# A Two-Helix Minibinder Against a Hemerythrin-like Domain

The target is a hemerythrin-like domain-containing protein from the Cyanobacteriota/Melainabacteria group. Every structure and every binding outcome described here was computed by a model, and none was measured in the laboratory.

Target sequence: MKEVLKWDDKYLTDIEIIDSQHKKIFKCVNRLFDALEKLEEKEKILKLVNCLDFYTTEHFDTEEKYMIELDYPEYSEHKAAHTHFKHIYERIKHNYVYKYHKSVYVLAIHLNHTMADWLDYHLQNEDQRLAEFLRKKFKR

Starting binder sequence: NREEEQEKARIAELHLRELLEELEKVLEELDKNKAEGKSDEESDKKEKKKIKRIIRRIFKILRKLLKIVDKLYKAKKKQ

Backbone model:
Amino acid sequence: MKEVLKWDDKYLTDIEIIDSQHKKIFKCVNRLFDALEKLEEKEKILKLVNCLDFYTTEHFDTEEKYMIELDYPEYSEHKAAHTHFKHIYERIKHNYVYKYHKSVYVLAIHLNHTMADWLDYHLQNEDQRLAEFLRKKFKR
Amino acid sequence: NREEEQEKARIAELHLRELLEELEKVLEELDKNKAEGKSDEESDKKEKKKIKRIIRRIFKILRKLLKIVDKLYKAKKKQ
Repeated sequence: MKEVLKWDDKYLTDIEIIDSQHKKIFKCVNRLFDALEKLEEKEKILKLVNCLDFYTTEHFDTEEKYMIELDYPEYSEHKAAHTHFKHIYERIKHNYVYKYHKSVYVLAIHLNHTMADWLDYHLQNEDQRLAEFLRKKFKR
Repeated sequence: NREEEQEKARIAELHLRELLEELEKVLEELDKNKAEGKSDEESDKKEKKKIKRIIRRIFKILRKLLKIVDKLYKAKKKQ
């Protein structure tokens, strides 16, 4: 089966903890797509959604901590990108649970697609700019 | 060109929406039939095959959309 979201060296930041967390999130996205394609049990789908949420939050927290500690000039913009994504992600969950009563499979597909699209953009933009700043700070 | 890629993305997003709606309907029918006691092992297997085909079609569109969006991003950055 072809992966929906394929890891590529274009996403590398050369900052070990960030690259490790990015790869972990990619693995989780692809595990969720694979579980959906196999029509795994609803409980497993929900567990994978929760794991994705946890790893994404952990990663945002890691980047924001660096930005604060090192006085990153673009902190407000980068933090806003994280906050905006979390808002969209939570709105999708809310609408599926409370407004539309849709299947957990459809919810998980929508969430995972939104994550994949956002990751592809964010890792090539905001995270590359942060990585350039961090690499300069870490060279010593 | 960028305008052509934008149109491809709009068409793909429309197809994605249609497939997601179809998937929801089939999943609702499966749940309804189980609740009413109208399902057996063979009919469930047949419905699950149909659901998996829809999901595979959705994933093909998602892969296409990621490629289109990546091209549009690269084109926008050059401006």

## 1. Phe59 to Asn with Lys77 to Arg

The starting design served as the first baseline, and each variant was compared with the best design so far. This one carried two mutations in binder helix 2. Phe59 packed its ring against target Val4, Phe33 and Glu37, while Lys77, further along the helix, made only slight contact with target Gln124.

Carrying Phe59 to Asn and Lys77 to Arg, the modelled complex appeared less stable than the baseline, which was therefore kept. Asn59 still touched target Val4 and Phe33 and gained hydrogen bonds to target Glu37 and His113, but Arg77 had no steady partner. Elsewhere, the salt bridge from binder Asp31 to target Lys42 was lost. A likely reason is that a small polar side chain could not replace the apolar aromatic surface of Phe59, although the paired mutations were not separated.

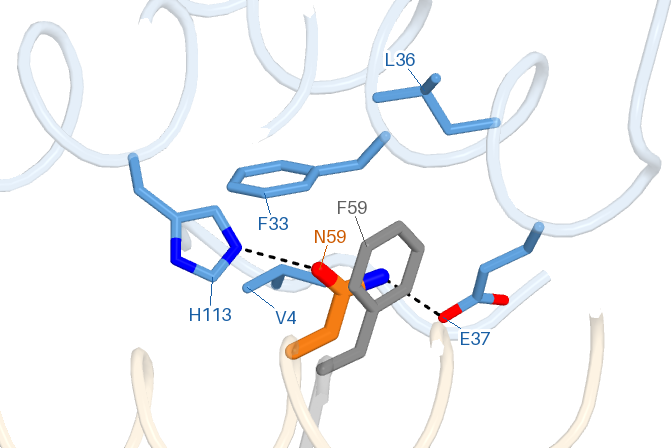
Close-up of Phe59 to Asn, with the old side chain in gray, the new one in orange and target residues Val4, Phe33, Leu36, Glu37 and His113 in blue. Only one of the repeated predictions is pictured each time, with dashes for its possible hydrogen bonds; the description keeps to bonds found in a majority of the models.

## 2. Leu23 to Asn

Leu23 sat in binder helix 1, where it packed against target Val106. The mutation exchanged a greasy side chain for a polar amide of similar size.

Affinity annotation (Leu23 to Asn): a large predicted decline from the baseline, which stayed in place. The model could not place this variant reliably on the target, so no new contacts can be described. The probable cause is polarity: Asn offers target Val106 little of the apolar surface that Leu supplied.

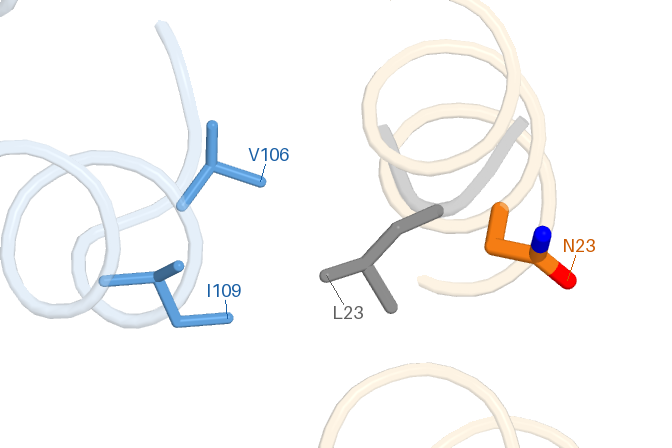
Close-up of Leu23 to Asn, laid onto the earlier design's pose, with target residues Val106 and Ile109.

## 3. Asp31 to Trp with Leu66 to Lys

Asp31, in binder helix 1, formed a salt bridge with target Lys42. Leu66, in helix 2, lay against target Val4, Leu5, Ala116 and Asp117. The variant replaced the acid with a large aromatic residue and the apolar Leu with a charged one.

Introducing Asp31 to Trp and Leu66 to Lys gave a steep predicted decline in binding, and the baseline did not change. No trustworthy arrangement of the complex emerged. Trp cannot form the salt bridge, and Lys would place a charge in a largely apolar contact; either could have contributed, but the pair was tested only together.

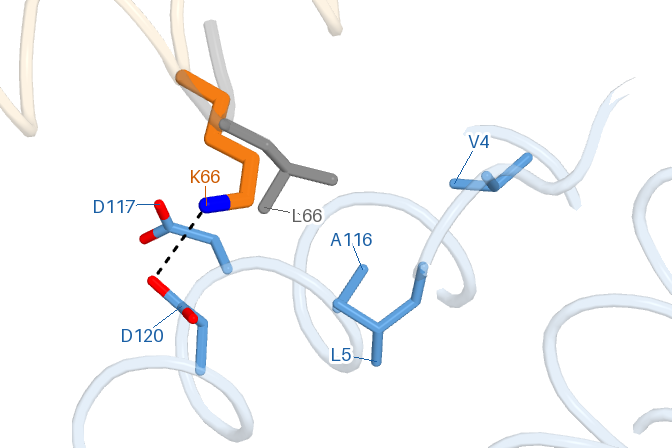
Close-up of Leu66 to Lys, with target residues Val4, Leu5, Ala116, Asp117 and Asp120.

## 4. Leu62 to His

Leu62 occupied the middle of binder helix 2, packing on target Phe33 and His113. The mutation put a polar aromatic ring where there had been a flexible aliphatic chain.

On the model's reading, Leu62 to His was a heavy loss for binding, and the baseline was retained. The prediction gave no dependable placement for His62, so its contacts remain unknown. The likeliest explanation is the loss of aliphatic surface beside target Phe33 and His113.

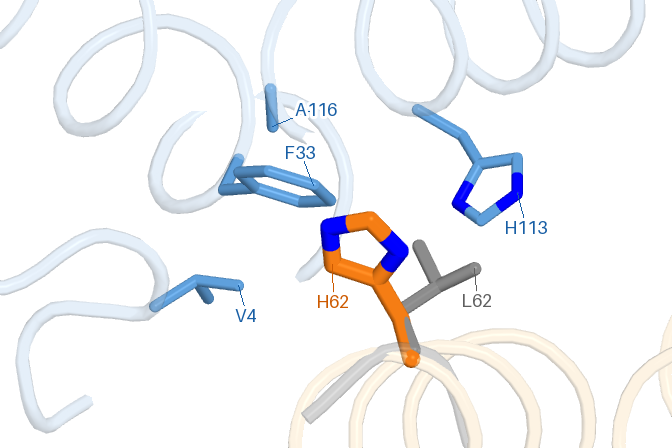
Close-up of Leu62 to His, with target residues Val4, Phe33, His113 and Ala116.

## 5. Ile58 to Leu with Leu66 to Phe

Both positions belonged to binder helix 2. Ile58 packed on target Ile109, and Leu66 packed on target Val4, Leu5, Ala116 and Asp117. Both mutations kept the side chains apolar: the first changed where the chain branches, and the second introduced a bulkier aromatic ring.

What this variant did to predicted binding, relative to the baseline, was reduce it sharply. The baseline went forward unaltered. With no reliable pose, the loss could not be traced to particular contacts. Since greasiness was preserved at both sites, a mismatch of shape or size is the more plausible inference, without showing which mutation was responsible.

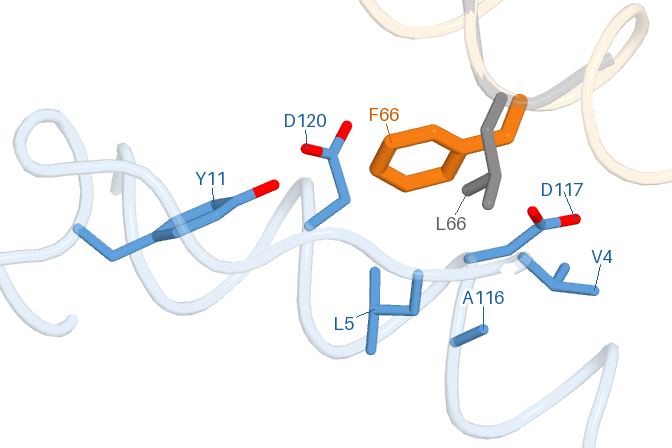
Close-up of Leu66 to Phe, laid onto the earlier design's pose, with target residues Val4, Leu5, Tyr11, Ala116, Asp117 and Asp120.

## 6. Leu62 to Thr

This variant returned to position 62 in binder helix 2, where Leu packed on target Phe33 and His113. Thr is shorter than Leu and carries a hydroxyl group.

Carrying Leu62 to Thr, the complex was predicted to be less stable than the baseline, which again remained. Thr62 packed on target Val4 and His113 and formed a hydrogen bond to His113, but it no longer touched target Phe33. Nearby, binder Leu66 lost its packing on target Val4 and Ala116. The new hydrogen bond probably did not repay the lost apolar contact.

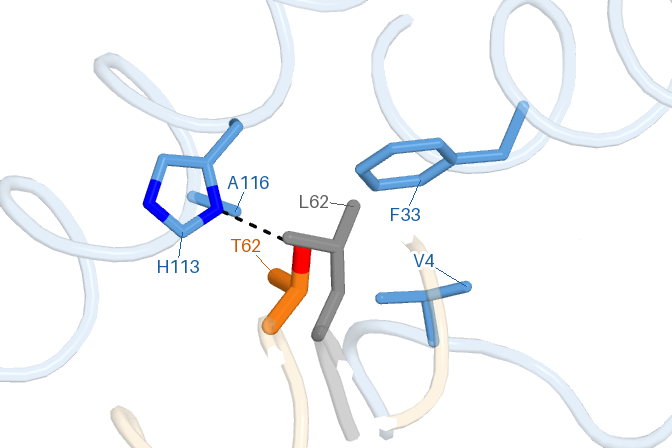
Close-up of Leu62 to Thr, with target residues Val4, Phe33, His113 and Ala116.

## 7. Leu20 to Val with Lys52 to Glu

Leu20, in binder helix 1, packed on target Ile109. Lys52, in helix 2, rested its side chain on target Lys38 and Leu39. One mutation shortened an apolar side chain; the other reversed a charge.

Affinity annotation (Leu20 to Val with Lys52 to Glu): a large decline from the baseline, by prediction. Neither mutation was kept. The model settled on no convincing pose, leaving the new contacts unreadable. Val has less surface to offer target Ile109, which may have contributed, but the share due to each mutation is unknown.

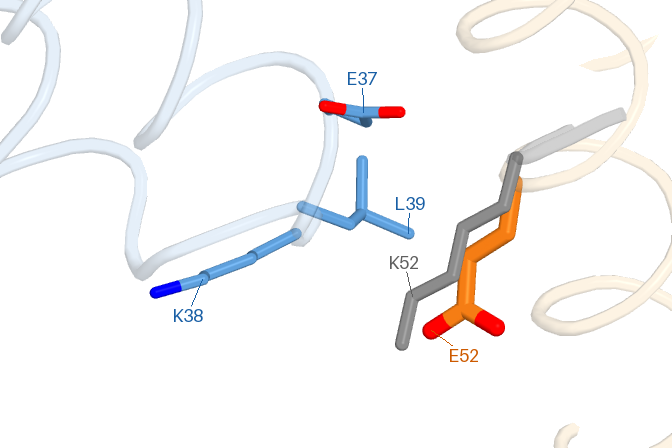
Close-up of Lys52 to Glu, with target residues Glu37, Lys38 and Leu39.

## 8. Leu20 to Trp

Here position 20 of binder helix 1 was changed alone. The baseline Leu packed on target Ile109, and Trp replaced it with a much larger aromatic side chain.

Introducing Leu20 to Trp brought a severe decline in predicted binding, so Leu20 stayed in the baseline. The variant had no reliably modelled interface. Because Trp can also pack against apolar residues, its excess bulk is the likelier problem.

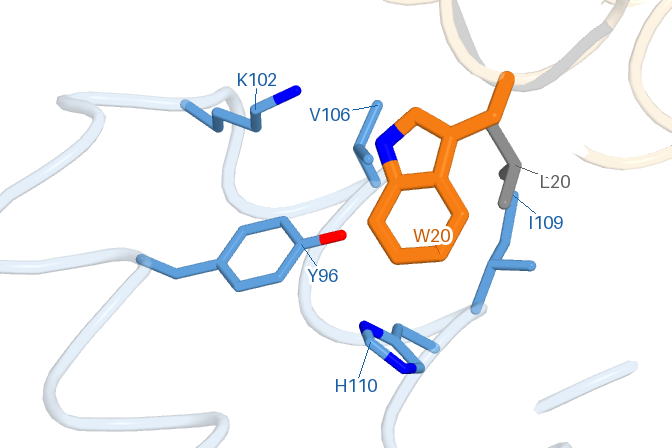
Close-up of Leu20 to Trp, laid onto the earlier design's pose, with target residues Tyr96, Lys102, Val106, Ile109 and His110.

## 9. Leu20 to Tyr

The same helix 1 residue, still packed on target Ile109 in the baseline, was next exchanged for Tyr. This ring is smaller than that of Trp but bulkier than Leu, and it adds a hydroxyl group.

By the model's estimate, Leu20 to Tyr was a serious loss for binding, and the baseline was unchanged. Once more, the complex could not be placed with assurance. The result fits the inference that a large aromatic side chain is poorly accommodated at position 20.

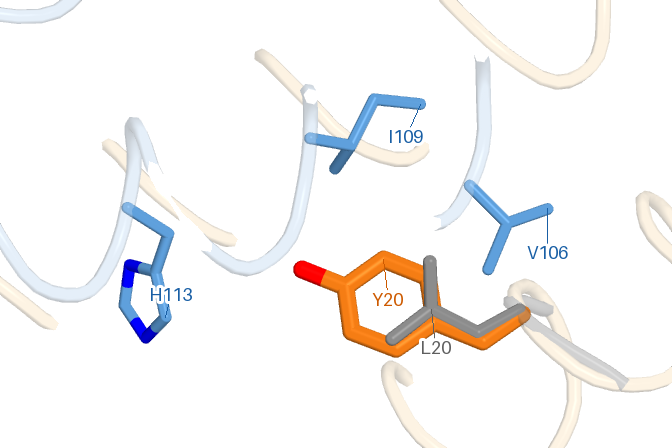
Close-up of Leu20 to Tyr, laid onto the earlier design's pose, with target residues Val106, Ile109 and His113.

## 10. Ile55 to Leu with Phe59 to His

These positions lay one helical turn apart in binder helix 2. Ile55 packed on target Leu36, and Phe59 on target Val4, Phe33 and Glu37. The first mutation was a subtle change of aliphatic shape; the second replaced an apolar ring with a more polar one.

What this variant did to binding, relative to the baseline, was reduce it greatly in the prediction. The baseline was kept. No credible set of contacts was available for either new residue. The polarity of His may have suited the apolar surroundings of position 59 poorly, but the effect of Ile55 to Leu was not isolated.

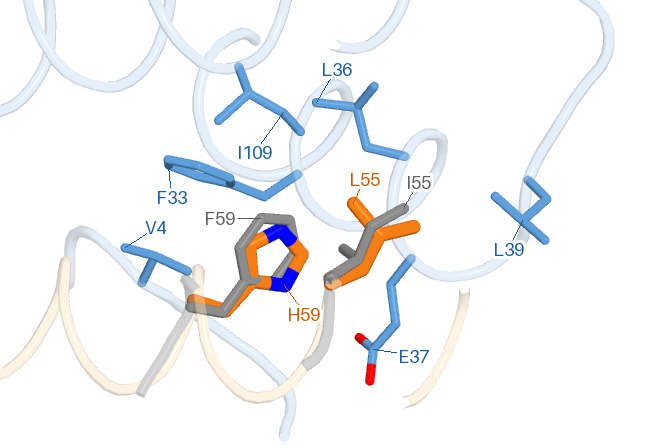
Close-up of Phe59 to His and Ile55 to Leu, with target residues Val4, Phe33, Leu36, Glu37, Leu39 and Ile109.

## 11. Lys48 to Tyr

Lys48 stood near the start of binder helix 2, with its side chain against target Leu39. The mutation removed a positive charge and supplied an aromatic ring.

Carrying Lys48 to Tyr, the modelled complex appeared less stable than the baseline, and Lys48 was retained. Tyr48 still packed on target Leu39. The recorded contact was therefore unchanged, and it does not explain the decline.

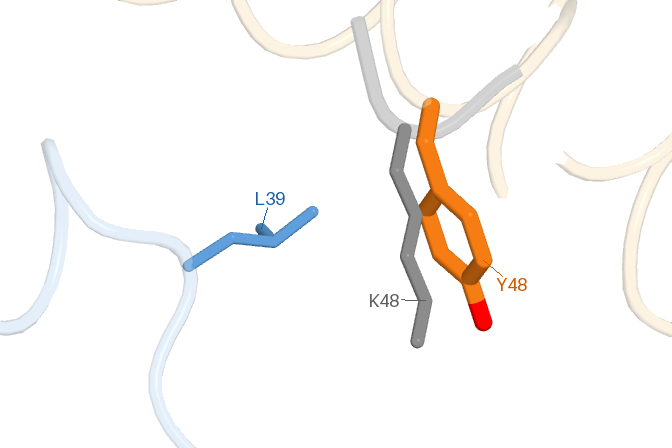
Close-up of Lys48 to Tyr, with target residue Leu39.

## 12. Glu24 to Gln with Tyr73 to Arg

Glu24, in binder helix 1, packed on target Lys102 and Val106 and hydrogen-bonded to the backbone of target Ser103. Tyr73, in helix 2, packed on target Tyr121 and Asn125 and hydrogen-bonded to the backbone of target Gln124. The variant neutralized the first side chain and gave the second a positive charge.

Affinity annotation (Glu24 to Gln with Tyr73 to Arg): a predicted improvement over the baseline. Both mutations were carried forward in a new baseline. Gln24 kept its contact with target Lys102 and its hydrogen bond to the Ser103 backbone, while Arg73 formed a salt bridge with target Asp117 and still packed on Tyr121. That charge pairing is a reasonable explanation for the gain, though the two mutations were never tested apart.

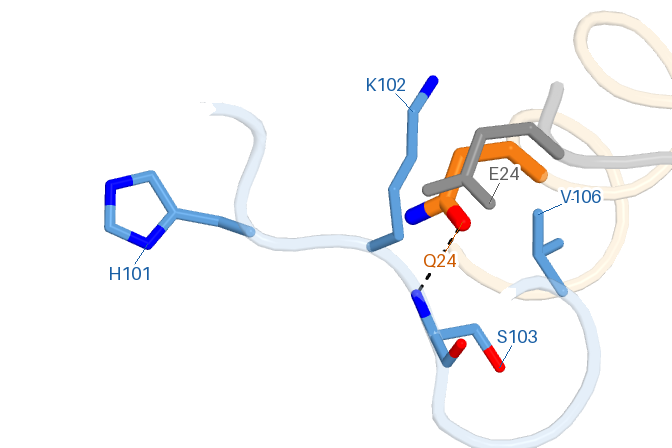
Close-up of Glu24 to Gln, with target residues His101, Lys102, Ser103 and Val106.

## 13. Phe59 to Ile

In the new baseline, Phe59 of binder helix 2 packed on target Val4, Phe33 and Leu36. Ile preserved its apolar character but removed the aromatic ring.

Introducing Phe59 to Ile led to a large predicted decline in binding, and Phe59 remained in the baseline. The binder adopted a different pose, in which Ile59 had no steady contact with the target. Apolarity alone was evidently not enough in the model; the broader aromatic surface of Phe probably mattered too.

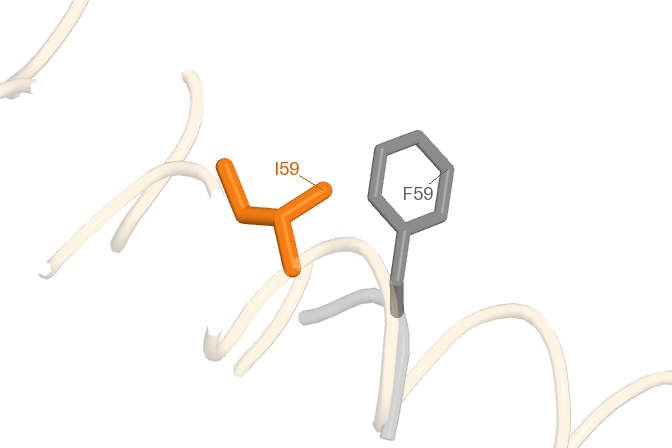
Close-up of Phe59 to Ile, with the old binder laid onto the new pose and no target residue close enough to be drawn.

## 14. Asp31 to Glu

Asp31 in binder helix 1 held a salt bridge with target Lys42. Glu has the same negative charge on a slightly longer side chain.

In the model's judgement, Asp31 to Glu was a non-event for binding. The baseline therefore kept Asp31. Glu31 made the same salt bridge with target Lys42, which offers a simple reason for the similar result: the charge was conserved, and the added length was tolerated.

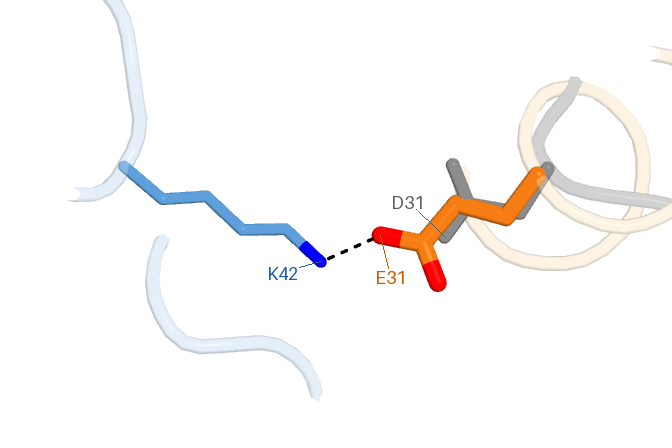
Close-up of Asp31 to Glu, with target residue Lys42.

## 15. Leu62 to Ile

Leu62, in binder helix 2, packed on target His113 in the current baseline. Ile contains the same number of carbons but branches closer to the backbone, so this mutation altered shape while preserving apolarity.

What this variant did to predicted binding, relative to the baseline, was improve it by a large margin. Ile62 became part of the new baseline. It still packed on target His113, while binder Leu20 and Ile55 gained contact with target Ile109, and binder Arg63 packed on target Val4. A better fit of the aliphatic side chain may have favored this wider packing.

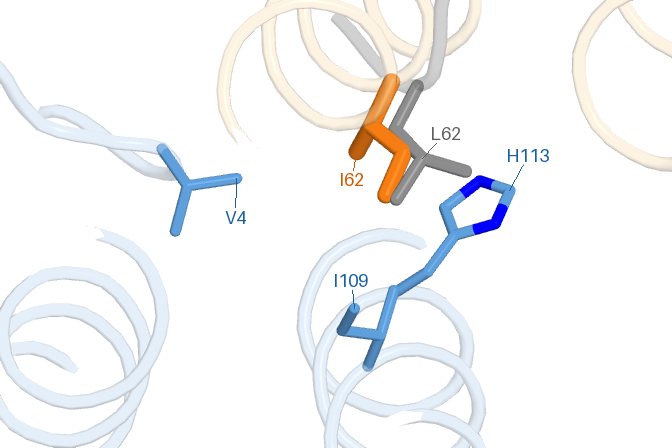
Close-up of Leu62 to Ile, with target residues Val4, Ile109 and His113.

## 16. Leu16 to Tyr

Leu16, in binder helix 1, only grazed target His113. Tyr brought an aromatic ring and a hydroxyl group to this lightly used position.

Carrying Leu16 to Tyr, the complex was predicted to be about as stable as the baseline, so Leu16 was kept. Tyr16 packed on target His113 and hydrogen-bonded to target His110 and His113. At the same time, binder Ile55 and Phe59 lost their contacts with target Ile109. These losses may have offset the local gains.

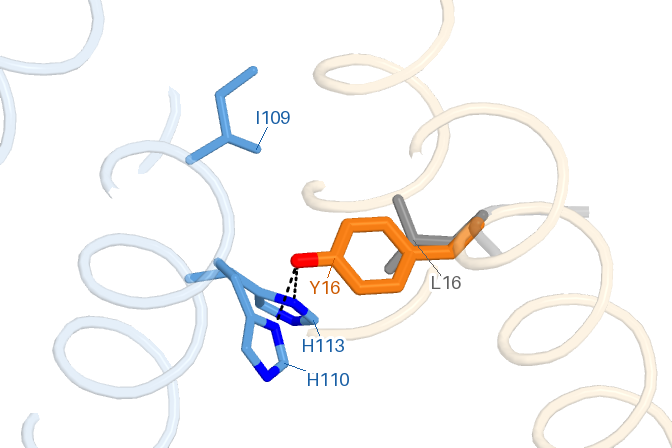
Close-up of Leu16 to Tyr, with target residues Ile109, His110 and His113.

## 17. Val69 to Lys

Val69, in binder helix 2, made slight contact with target Asp117. Lys introduced a positive charge next to that acid.

Affinity annotation (Val69 to Lys): a predicted decline from the baseline, which kept Val69. Lys69 did pack on target Asp117 and form a salt bridge with it, but binder Phe59 lost its packing on target Ile109. The contacts do not settle why the balance was unfavorable; Asp117 was already paired with binder Arg73, so a second positive charge may have added little.

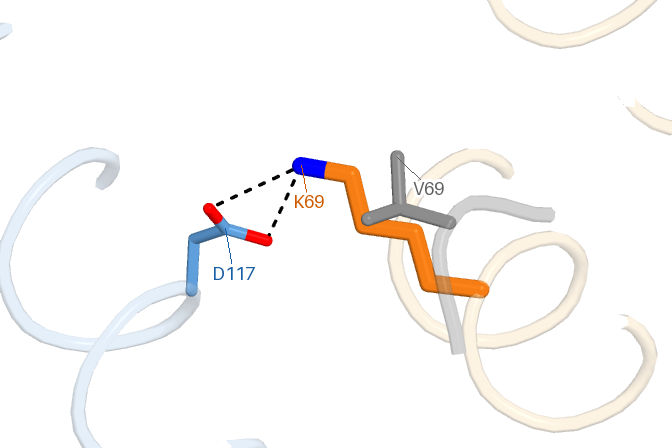
Close-up of Val69 to Lys, with target residue Asp117.

## The resulting design

The best design combined Glu24 to Gln, Leu62 to Ile and Tyr73 to Arg. Its predicted binding was far better than that of the starting design, and the model placed its interface with confidence.

Final binder sequence: NREEEQEKARIAELHLRELLEELQKVLEELDKNKAEGKSDEESDKKEKKKIKRIIRRIFKIIRKLLKIVDKLRKAKKKQ

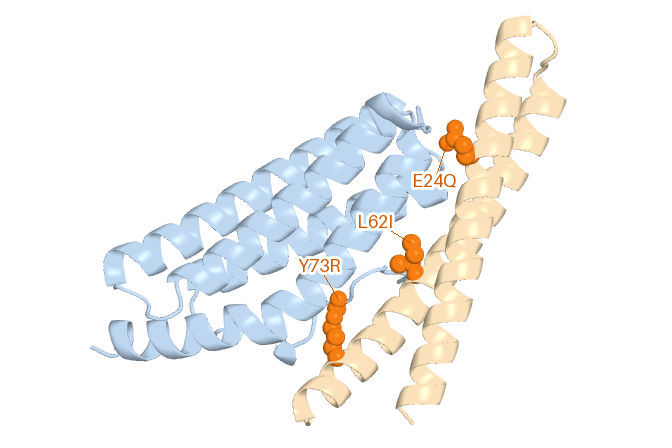
The whole final complex, with the target in pale blue, the binder in pale orange and the side chains that differ from the start as orange spheres.

## What this target wants from a binder

The predictions favor an apolar core built from both binder helices. In helix 1, Leu23 should stay apolar against target Val106, and Leu20 suited target Ile109 better than Trp or Tyr did; Val there failed only alongside another mutation. In helix 2, position 59 favored Phe, whose ring met target Val4, Phe33, Leu36 and Ile109. Ile failed there alone, and Asn and His failed in pairs. Position 62 favored Ile over Leu, with the more polar Thr and His both worse. Leu66 is best left in place, although its replacements, Lys and Phe, were each tested with a second mutation.

Charge helped where it met a suitable partner. An acid at binder position 31, either Asp or Glu, paired with target Lys42. Arg73 paired with target Asp117 in an improved design, but its benefit was not separated from that of Gln24. Lys69 reached the same Asp117 and was still predicted to bind less well, so a new salt bridge is no guarantee of a gain. Lys48 was preferred to Tyr for reasons the contacts did not reveal.

The predictions therefore advise against placing polar groups in the apolar core, forcing large rings into position 20, or judging a mutation by its new contacts alone. What happens to the neighboring packing deserves equal attention.